Researcher: The target is a DUF3887 domain-containing protein from Prevotellaceae: MKKSIFLSSVFLSLLLISCGQKHDAEKLISNFLDNNLVDNDIREKTFSDIDSTFYINDSIVNAMRTNARTNRLVKKEAQYGTEKVSGKLLFMSVKYRKNDGTMQKFTFYMDPELEEIVAFKQDAI

The starting nanobody, numbered sequentially along its chain, is: QVQLQESGGGLVQAGGSLRLSCAASGSISENGIMTWYRQAPGKQREWVATMLSELSIYYASSVEGRFTLSRDNAKNTVYLQMNSLKPEDTAVYYCNLIQGRSRYWGQGTQVTVSS

The predicted pose of the binder on its target:
Amino acid sequence: MKKSIFLSSVFLSLLLISCGQKHDAEKLISNFLDNNLVDNDIREKTFSDIDSTFYINDSIVNAMRTNARTNRLVKKEAQYGTEKVSGKLLFMSVKYRKNDGTMQKFTFYMDPELEEIVAFKQDAI
Amino acid sequence: QVQLQESGGGLVQAGGSLRLSCAASGSISENGIMTWYRQAPGKQREWVATMLSELSIYYASSVEGRFTLSRDNAKNTVYLQMNSLKPEDTAVYYCNLIQGRSRYWGQGTQVTVSS
Repeated sequence: MKKSIFLSSVFLSLLLISCGQKHDAEKLISNFLDNNLVDNDIREKTFSDIDSTFYINDSIVNAMRTNARTNRLVKKEAQYGTEKVSGKLLFMSVKYRKNDGTMQKFTFYMDPELEEIVAFKQDAI
Repeated sequence: QVQLQESGGGLVQAGGSLRLSCAASGSISENGIMTWYRQAPGKQREWVATMLSELSIYYASSVEGRFTLSRDNAKNTVYLQMNSLKPEDTAVYYCNLIQGRSRYWGQGTQVTVSS
């Protein structure tokens, strides 16, 4: 009886964590876009599901950060989390329309606790 | 399961050019990350260039201005154009794809630049 109640509570908690995780990731990405993108007049964002990877290393993170700065996607003072990748990253794509009607797509990489944006990259539509 | 195959390596004199190909057996997604690495005998593997997406390409400082990445979507192939080759560019060149939750490596192609 107590074991059954515990298992039901664990399953419910996992479902709530999953829903909250996607929502937290969307909020983290939206705040980053608002604060750090050069062209941040953004309308009607559409987010992918959240996923994870173990294969994004420090060199790839540095490449993404350098590319975003070199291509003037982000402000000079843009703030990222740590460059040091401890293995797992979470990722989610966002697609949105700018006021001029053009579409943008980015994939964002975040720490597993969804505290910081680690890096992002521009993708083709 | 994607398989990667490098080709286009060979022997060339210093100052010459080569074009390497990395052909994927399946589709490369729009958020796939394609990277070239190289490894000279007795040295650690060195990052050369990354195509973060079709729109975002980044090079190691040692090759910037001499090497160019490009992509042919119809053929699921990424190219590394190598110009102004130096003896220091001699290595086995490997392509790597990170796509979704997965990572794939090619078997490598030898590039030898004689002085």

Modeller: All structures and effects here come from computation, not from experiment.

Researcher: What does R to Q at position 101 do? This CDR3 arginine lies against the target's D51 and forms a salt bridge with it.

Modeller: The prediction is essentially unchanged, so the starting design remains the current lead. Glutamine only grazes the target's D51, S52 and Y55, but the binder's G100 gains a backbone hydrogen bond to target T53, which may offset the lost bridge.

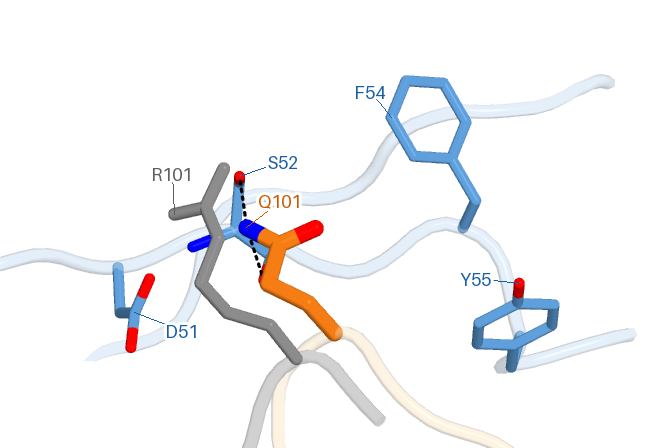
R to Q at position 101 near target D51, S52 and Y55, with the old side chain gray, the new one orange and target residues blue. Dashes in these pictures mark polar contacts in a single prediction; the discussion ignores those that don't recur across predictions.

Researcher: And I to W at position 33, in CDR1, where isoleucine rests against the target's K121?

Modeller: The predicted effect is strongly negative. The mutant has no reliable placement on the target, so its contacts are unknown. The large indole ring probably does not fit.

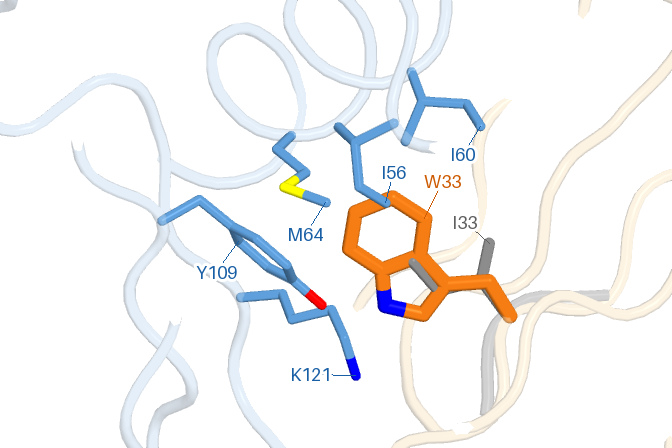
I to W at position 33, overlaid on the earlier design's pose, with target I60, M64 and K121.

Researcher: What about R to E at position 103? This CDR3 arginine leans on the target's Y55.

Modeller: It comes out ahead in the prediction and becomes the current lead. Glutamate keeps that contact. The binder's I33 now reaches target I60, while framework Y37 hydrogen-bonds to target N57 and framework W47 meets target S59. The binder's E30 loses its salt bridge to target K105. The shorter side chain may let the nanobody settle against this helix.

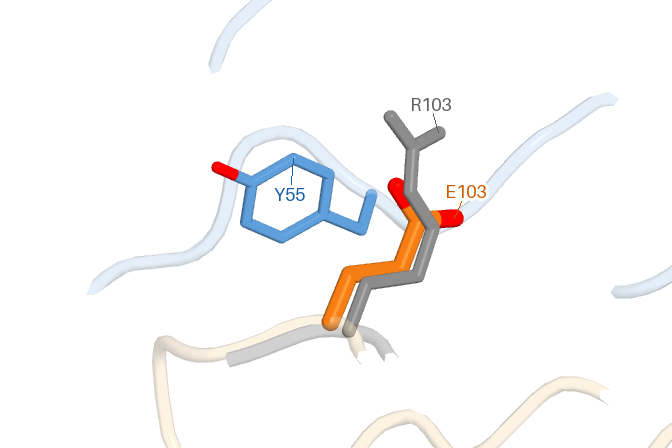
R to E at position 103, beside target Y55.

Researcher: Take L to Y at position 52 with Y to K at position 58, both in the CDR2 region. L52 contacts the target's A63, M64, N67 and K121, with a backbone hydrogen bond to K121. Y58 lies on target A63 and T66.

Modeller: The modelled interaction gets much weaker. Y52 leaves target A63 and M64 and hydrogen-bonds to the backbone of Q122 instead of K121, while K58 contacts target N62 and A63. The pose moves, and the binder's Y37 loses its hydrogen bond. Disturbed nonpolar packing is a plausible cause, but neither mutation can be blamed alone.

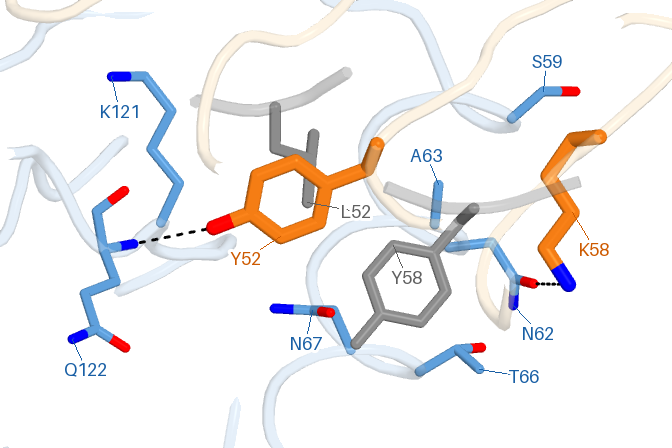
L to Y at position 52 and Y to K at position 58, with target N62, A63, N67, K121 and Q122.

Researcher: How does N to R at position 31 fare? This CDR1 asparagine touches the target's D123, and its backbone hydrogen-bonds to target K121.

Modeller: It finishes level in the prediction, and the current lead stays. Arginine keeps the backbone bond, hydrogen-bonds to target S93 and lies against K105 and T107, while the binder's E30 regains its salt bridge. Repulsion between the arginine and K105 may cancel those gains.

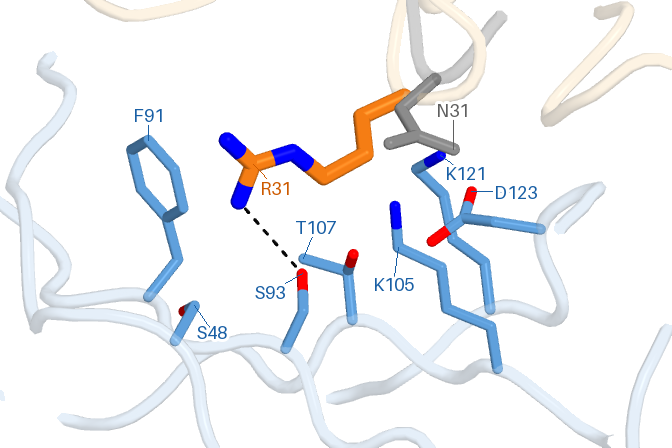
N to R at position 31, with target S93, K105, T107, K121 and D123.

Researcher: What of Y to F at position 58, where the ring sits on the target's A63 and T66?

Modeller: That is computed to be highly unfavorable. Phenylalanine touches the same residues, yet the binder's N31 loses its backbone bond to target K121, L52 leaves target N67, and I98 leaves target I56. The local contacts do not explain why removing a hydroxyl has such reach.

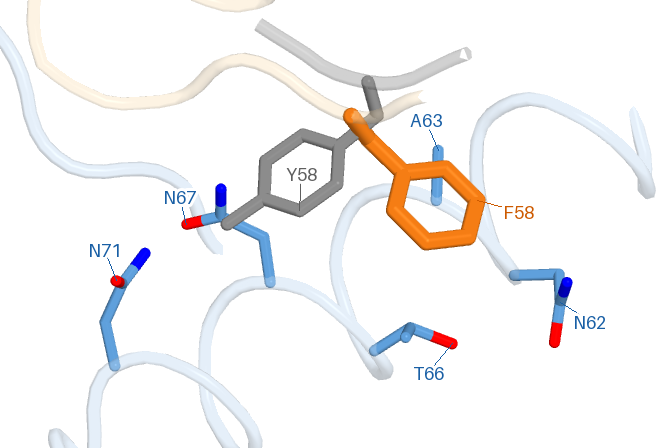
Y to F at position 58, with target A63, T66 and N67.

Researcher: Consider R to T at position 101 with E to T at position 103. The arginine pairs with the target's D51, and the glutamate rests on its Y55.

Modeller: The predicted effect is neutral, so neither is kept. T101 sits against target D51 and F91, and T103 still meets Y55. Compact side chains seem able to stand in for the charged ones, though the individual effects could be cancelling.

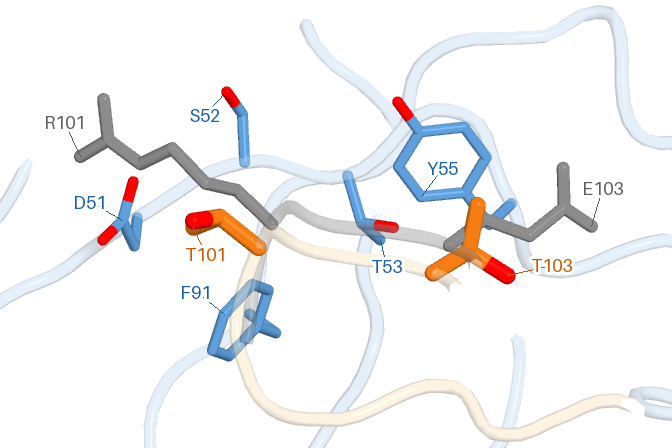
R to T at position 101 and E to T at position 103, with target D51, Y55 and F91.

Researcher: And I to V at position 33? In the current lead, this isoleucine touches the target's I60 and K121.

Modeller: The mutant falls far behind in the prediction. Valine reaches both residues and the binder's E30 recovers its salt bridge, but its L52 loses the backbone bond to target K121. With tryptophan also faring badly, the site appears to need a close fit in size and shape.

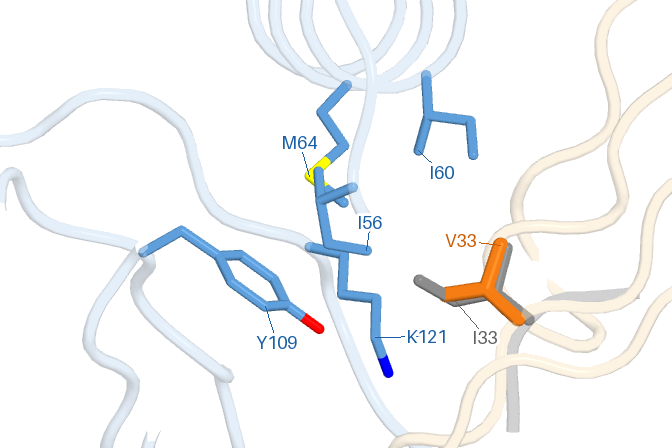
I to V at position 33, with target I56, I60, M64 and K121.

Researcher: What happens with E to Y at position 103, where glutamate contacts the target's Y55?

Modeller: The modelled interaction gets weaker. The new tyrosine also lies on Y55, so the contacts offer little explanation. Since arginine trails glutamate too, bulk may be unwelcome here.

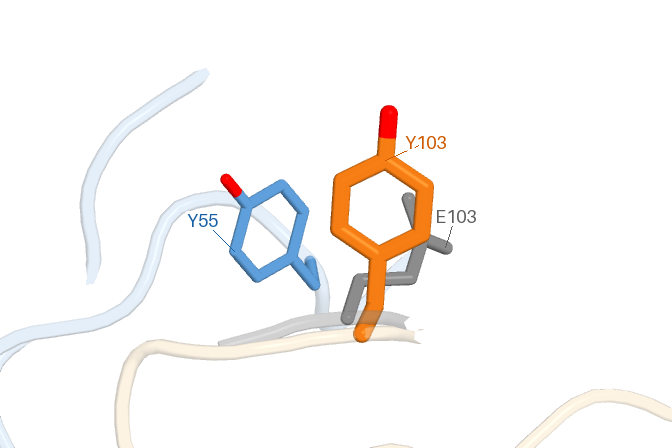
E to Y at position 103, beside target Y55.

Researcher: How about R to Y at position 101, the salt-bridge partner of the target's D51?

Modeller: The predicted effect is large and negative. Tyrosine rests against D51 without pairing with its charge. Glutamine also gives up the bridge, at no apparent cost, so the rigid ring is the likelier problem.

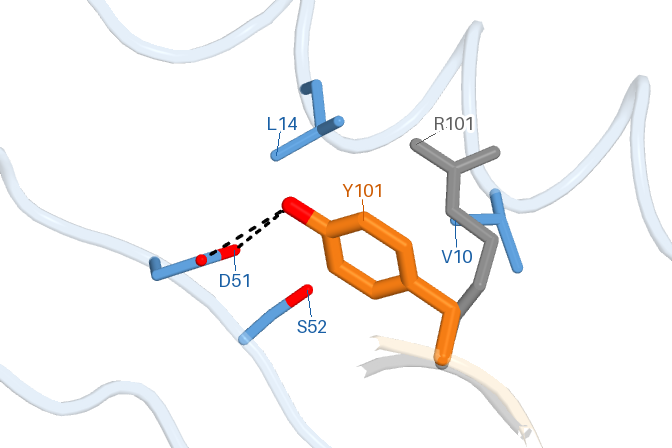
R to Y at position 101, with the old binder overlaid on the new pose, near target D51 and S52.

Researcher: And R to D at position 101, replacing that same partner of target D51?

Modeller: It comes out well behind in the prediction. The salt bridge disappears, and residue 101 makes a backbone hydrogen bond to target Y55 instead. A carboxylate near D51 probably turns attraction into repulsion.

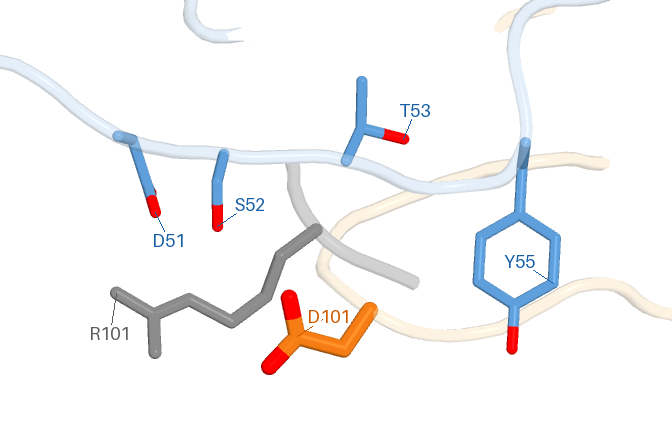
R to D at position 101, with target D51, T53 and Y55.

Researcher: What about M to V at position 34 with I to M at position 57? Neither the CDR1 methionine nor the CDR2 isoleucine touches the target consistently.

Modeller: The pair is computed to be favorable, and both join E103 in the current lead. V34 stays off the target, M57 just brushes its N67, and the binder's E30 regains the salt bridge to target K105. The benefit may come indirectly, through how the loops are supported, and cannot be assigned to either mutation.

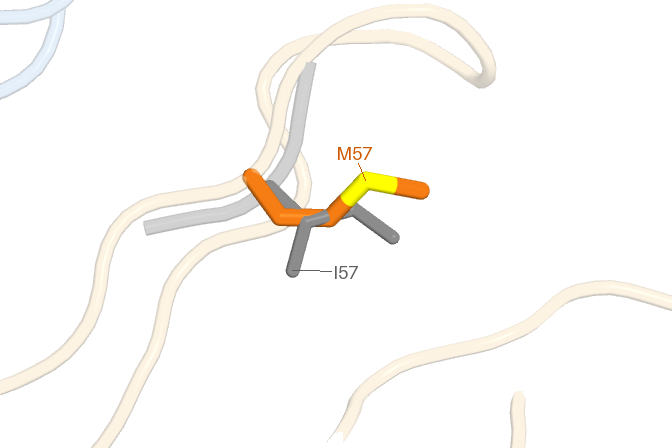
I to M at position 57, with no target residue near enough to be drawn.

Researcher: What does Y to V at position 58 do, given the tyrosine's contacts with target A63 and T66?

Modeller: The modelled interaction gets stronger, and V58 enters the current lead. Valine keeps both contacts and adds target N67, although the binder's L52 leaves target A63. A short, branched side chain may nestle closer to the helix. Valine lacks a hydroxyl too, so that group alone seems an incomplete explanation for phenylalanine's result in the earlier background.

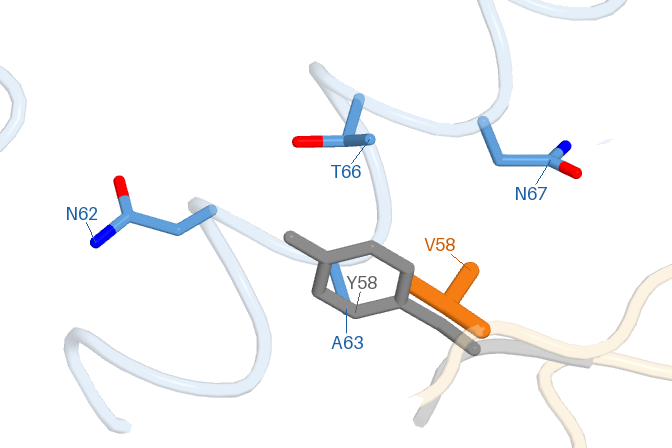
Y to V at position 58, with target A63, T66 and N67.

Researcher: And R to S at position 101, where arginine still lies against target D51 and pairs with it?

Modeller: The prediction hardly moves, and arginine stays. Serine hydrogen-bonds to the target's D51 and to the backbone of S52, which plausibly makes up for the salt bridge.

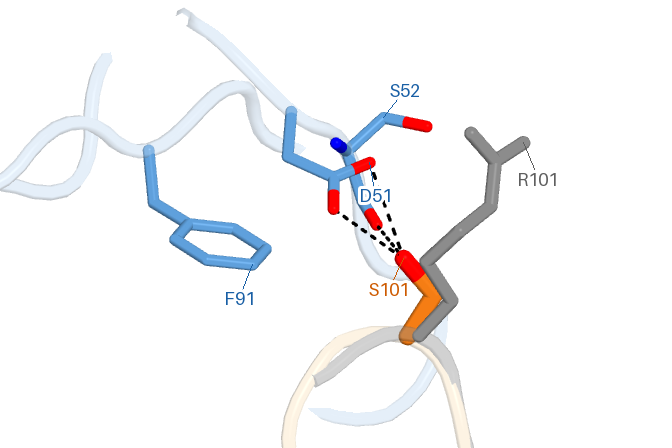
R to S at position 101, with target D51, S52 and F91.

Researcher: Take N to R at position 31 with E to R at position 54. N31 has its backbone bond to target K121, and E54, in CDR2, rests on target A124.

Modeller: Together they make no real predicted difference, and neither is kept. R31 retains the backbone bond and reaches target S93 and T107, while R54 only skims A124. That backbone bond needs no particular side chain, which may explain the tolerance at 31.

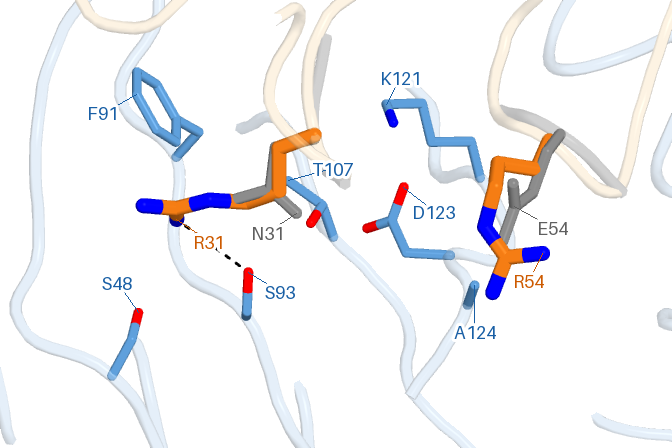
N to R at position 31 and E to R at position 54, with target S93, T107, K121 and A124.

Researcher: What about S to D at position 102? This CDR3 serine makes only glancing contact with the target's Y55.

Modeller: It is computed to be neutral, leaving the current lead as it is. Aspartate stays just as marginal to Y55, so its charge probably has little to act on.

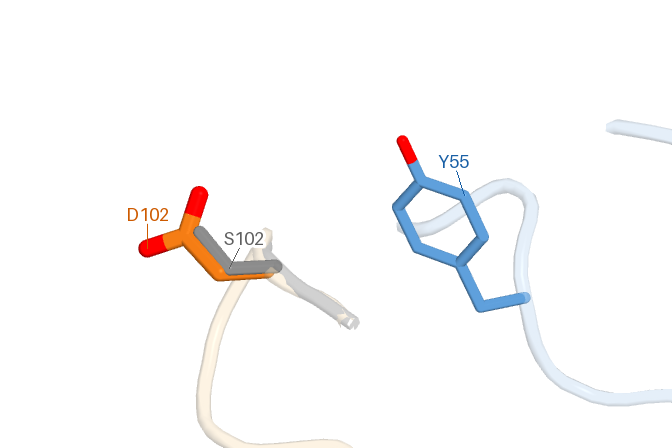
S to D at position 102, near target Y55.

Researcher: And S to T at position 102, at that same light contact with target Y55?

Modeller: The modelled interaction holds steady, and serine remains. Threonine also merely grazes Y55, suggesting a peripheral position.

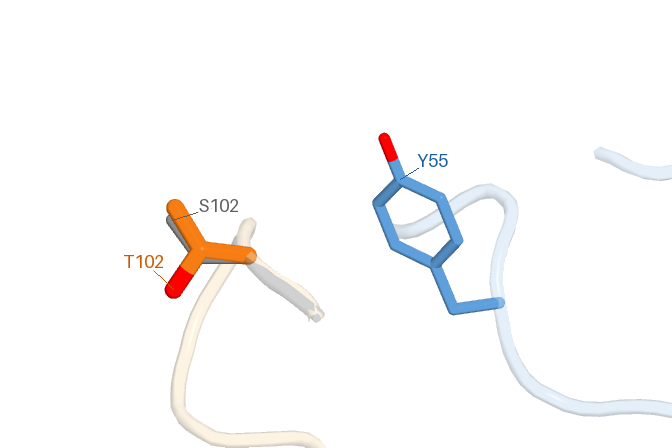
S to T at position 102, near target Y55.

Researcher: How does S to A at position 53 do? This CDR2 serine hydrogen-bonds to the backbone of the target's Q122.

Modeller: It draws even in the prediction and is not kept. Alanine loses that bond and hardly reaches Q122. The binder's L52 and S56 also lose their hydrogen bonds to target K121 and N67, and its L55 leaves Q122. The contacts do not explain why this costs so little.

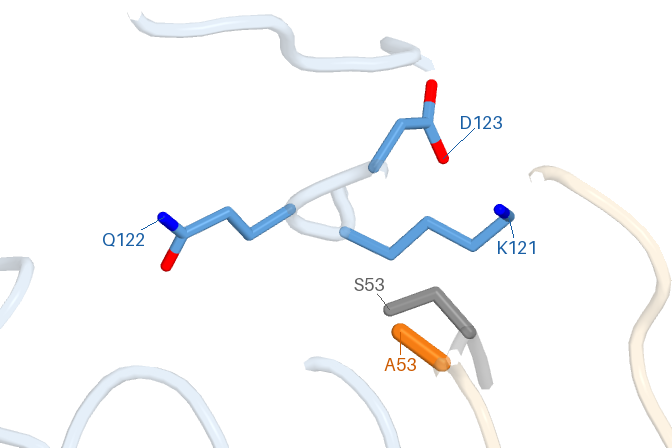
S to A at position 53, with target K121, Q122 and D123.

Researcher: What about T to D at position 35, at the end of CDR1, where threonine just brushes the target's I60?

Modeller: The predicted effect is negative. Aspartate presses against I60, while the binder's I33 loses its contact there and its W47 leaves target S59. A charge against this hydrophobic side chain is probably costly to bury.

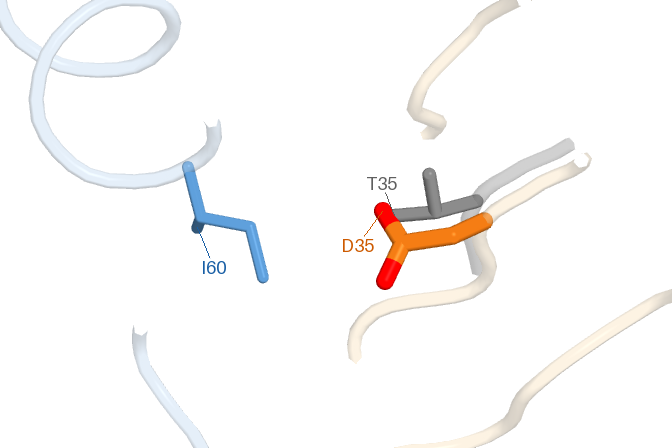
T to D at position 35, beside target I60.

Researcher: Which design is best overall?

Modeller: The one carrying V34, M57, V58 and E103, which comes out far ahead of the start in the prediction and has a confidently modelled interface. Its sequence is: QVQLQESGGGLVQAGGSLRLSCAASGSISENGIVTWYRQAPGKQREWVATMLSELSMVYASSVEGRFTLSRDNAKNTVYLQMNSLKPEDTAVYYCNLIQGRSEYWGQGTQVTVSS

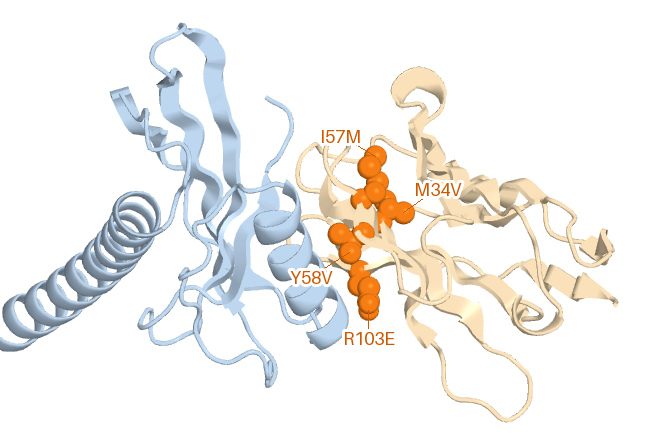
The final complex, with the target pale blue, the binder pale orange and side chains that differ from the start as orange spheres.

Researcher: So what does this target want from a binder?

Modeller: The predictions favor well-fitted aliphatic side chains along the target's helix from S59 to N67: isoleucine at binder position 33 against I60 and K121, leucine at 52 against M64, N67 and K121, and valine at 58 against A63, T66 and N67. The binder's Y37, W47 and I98 extend that surface toward target Y55. Backbone hydrogen bonds from binder positions 31 and 52 to target K121 accompany this packing, and V34 with M57 helps as a pair.

Near target D51, the predictions accept arginine or a neutral polar residue such as glutamine or serine at binder position 101. At 103, against target Y55, they prefer glutamate to arginine or tyrosine. Binder positions 31, 53 and 102 tolerate the changes tried.

They disfavor tryptophan or valine at 33, aspartate at 35, phenylalanine at 58, tyrosine at 52 combined with lysine at 58, and tyrosine or aspartate at 101.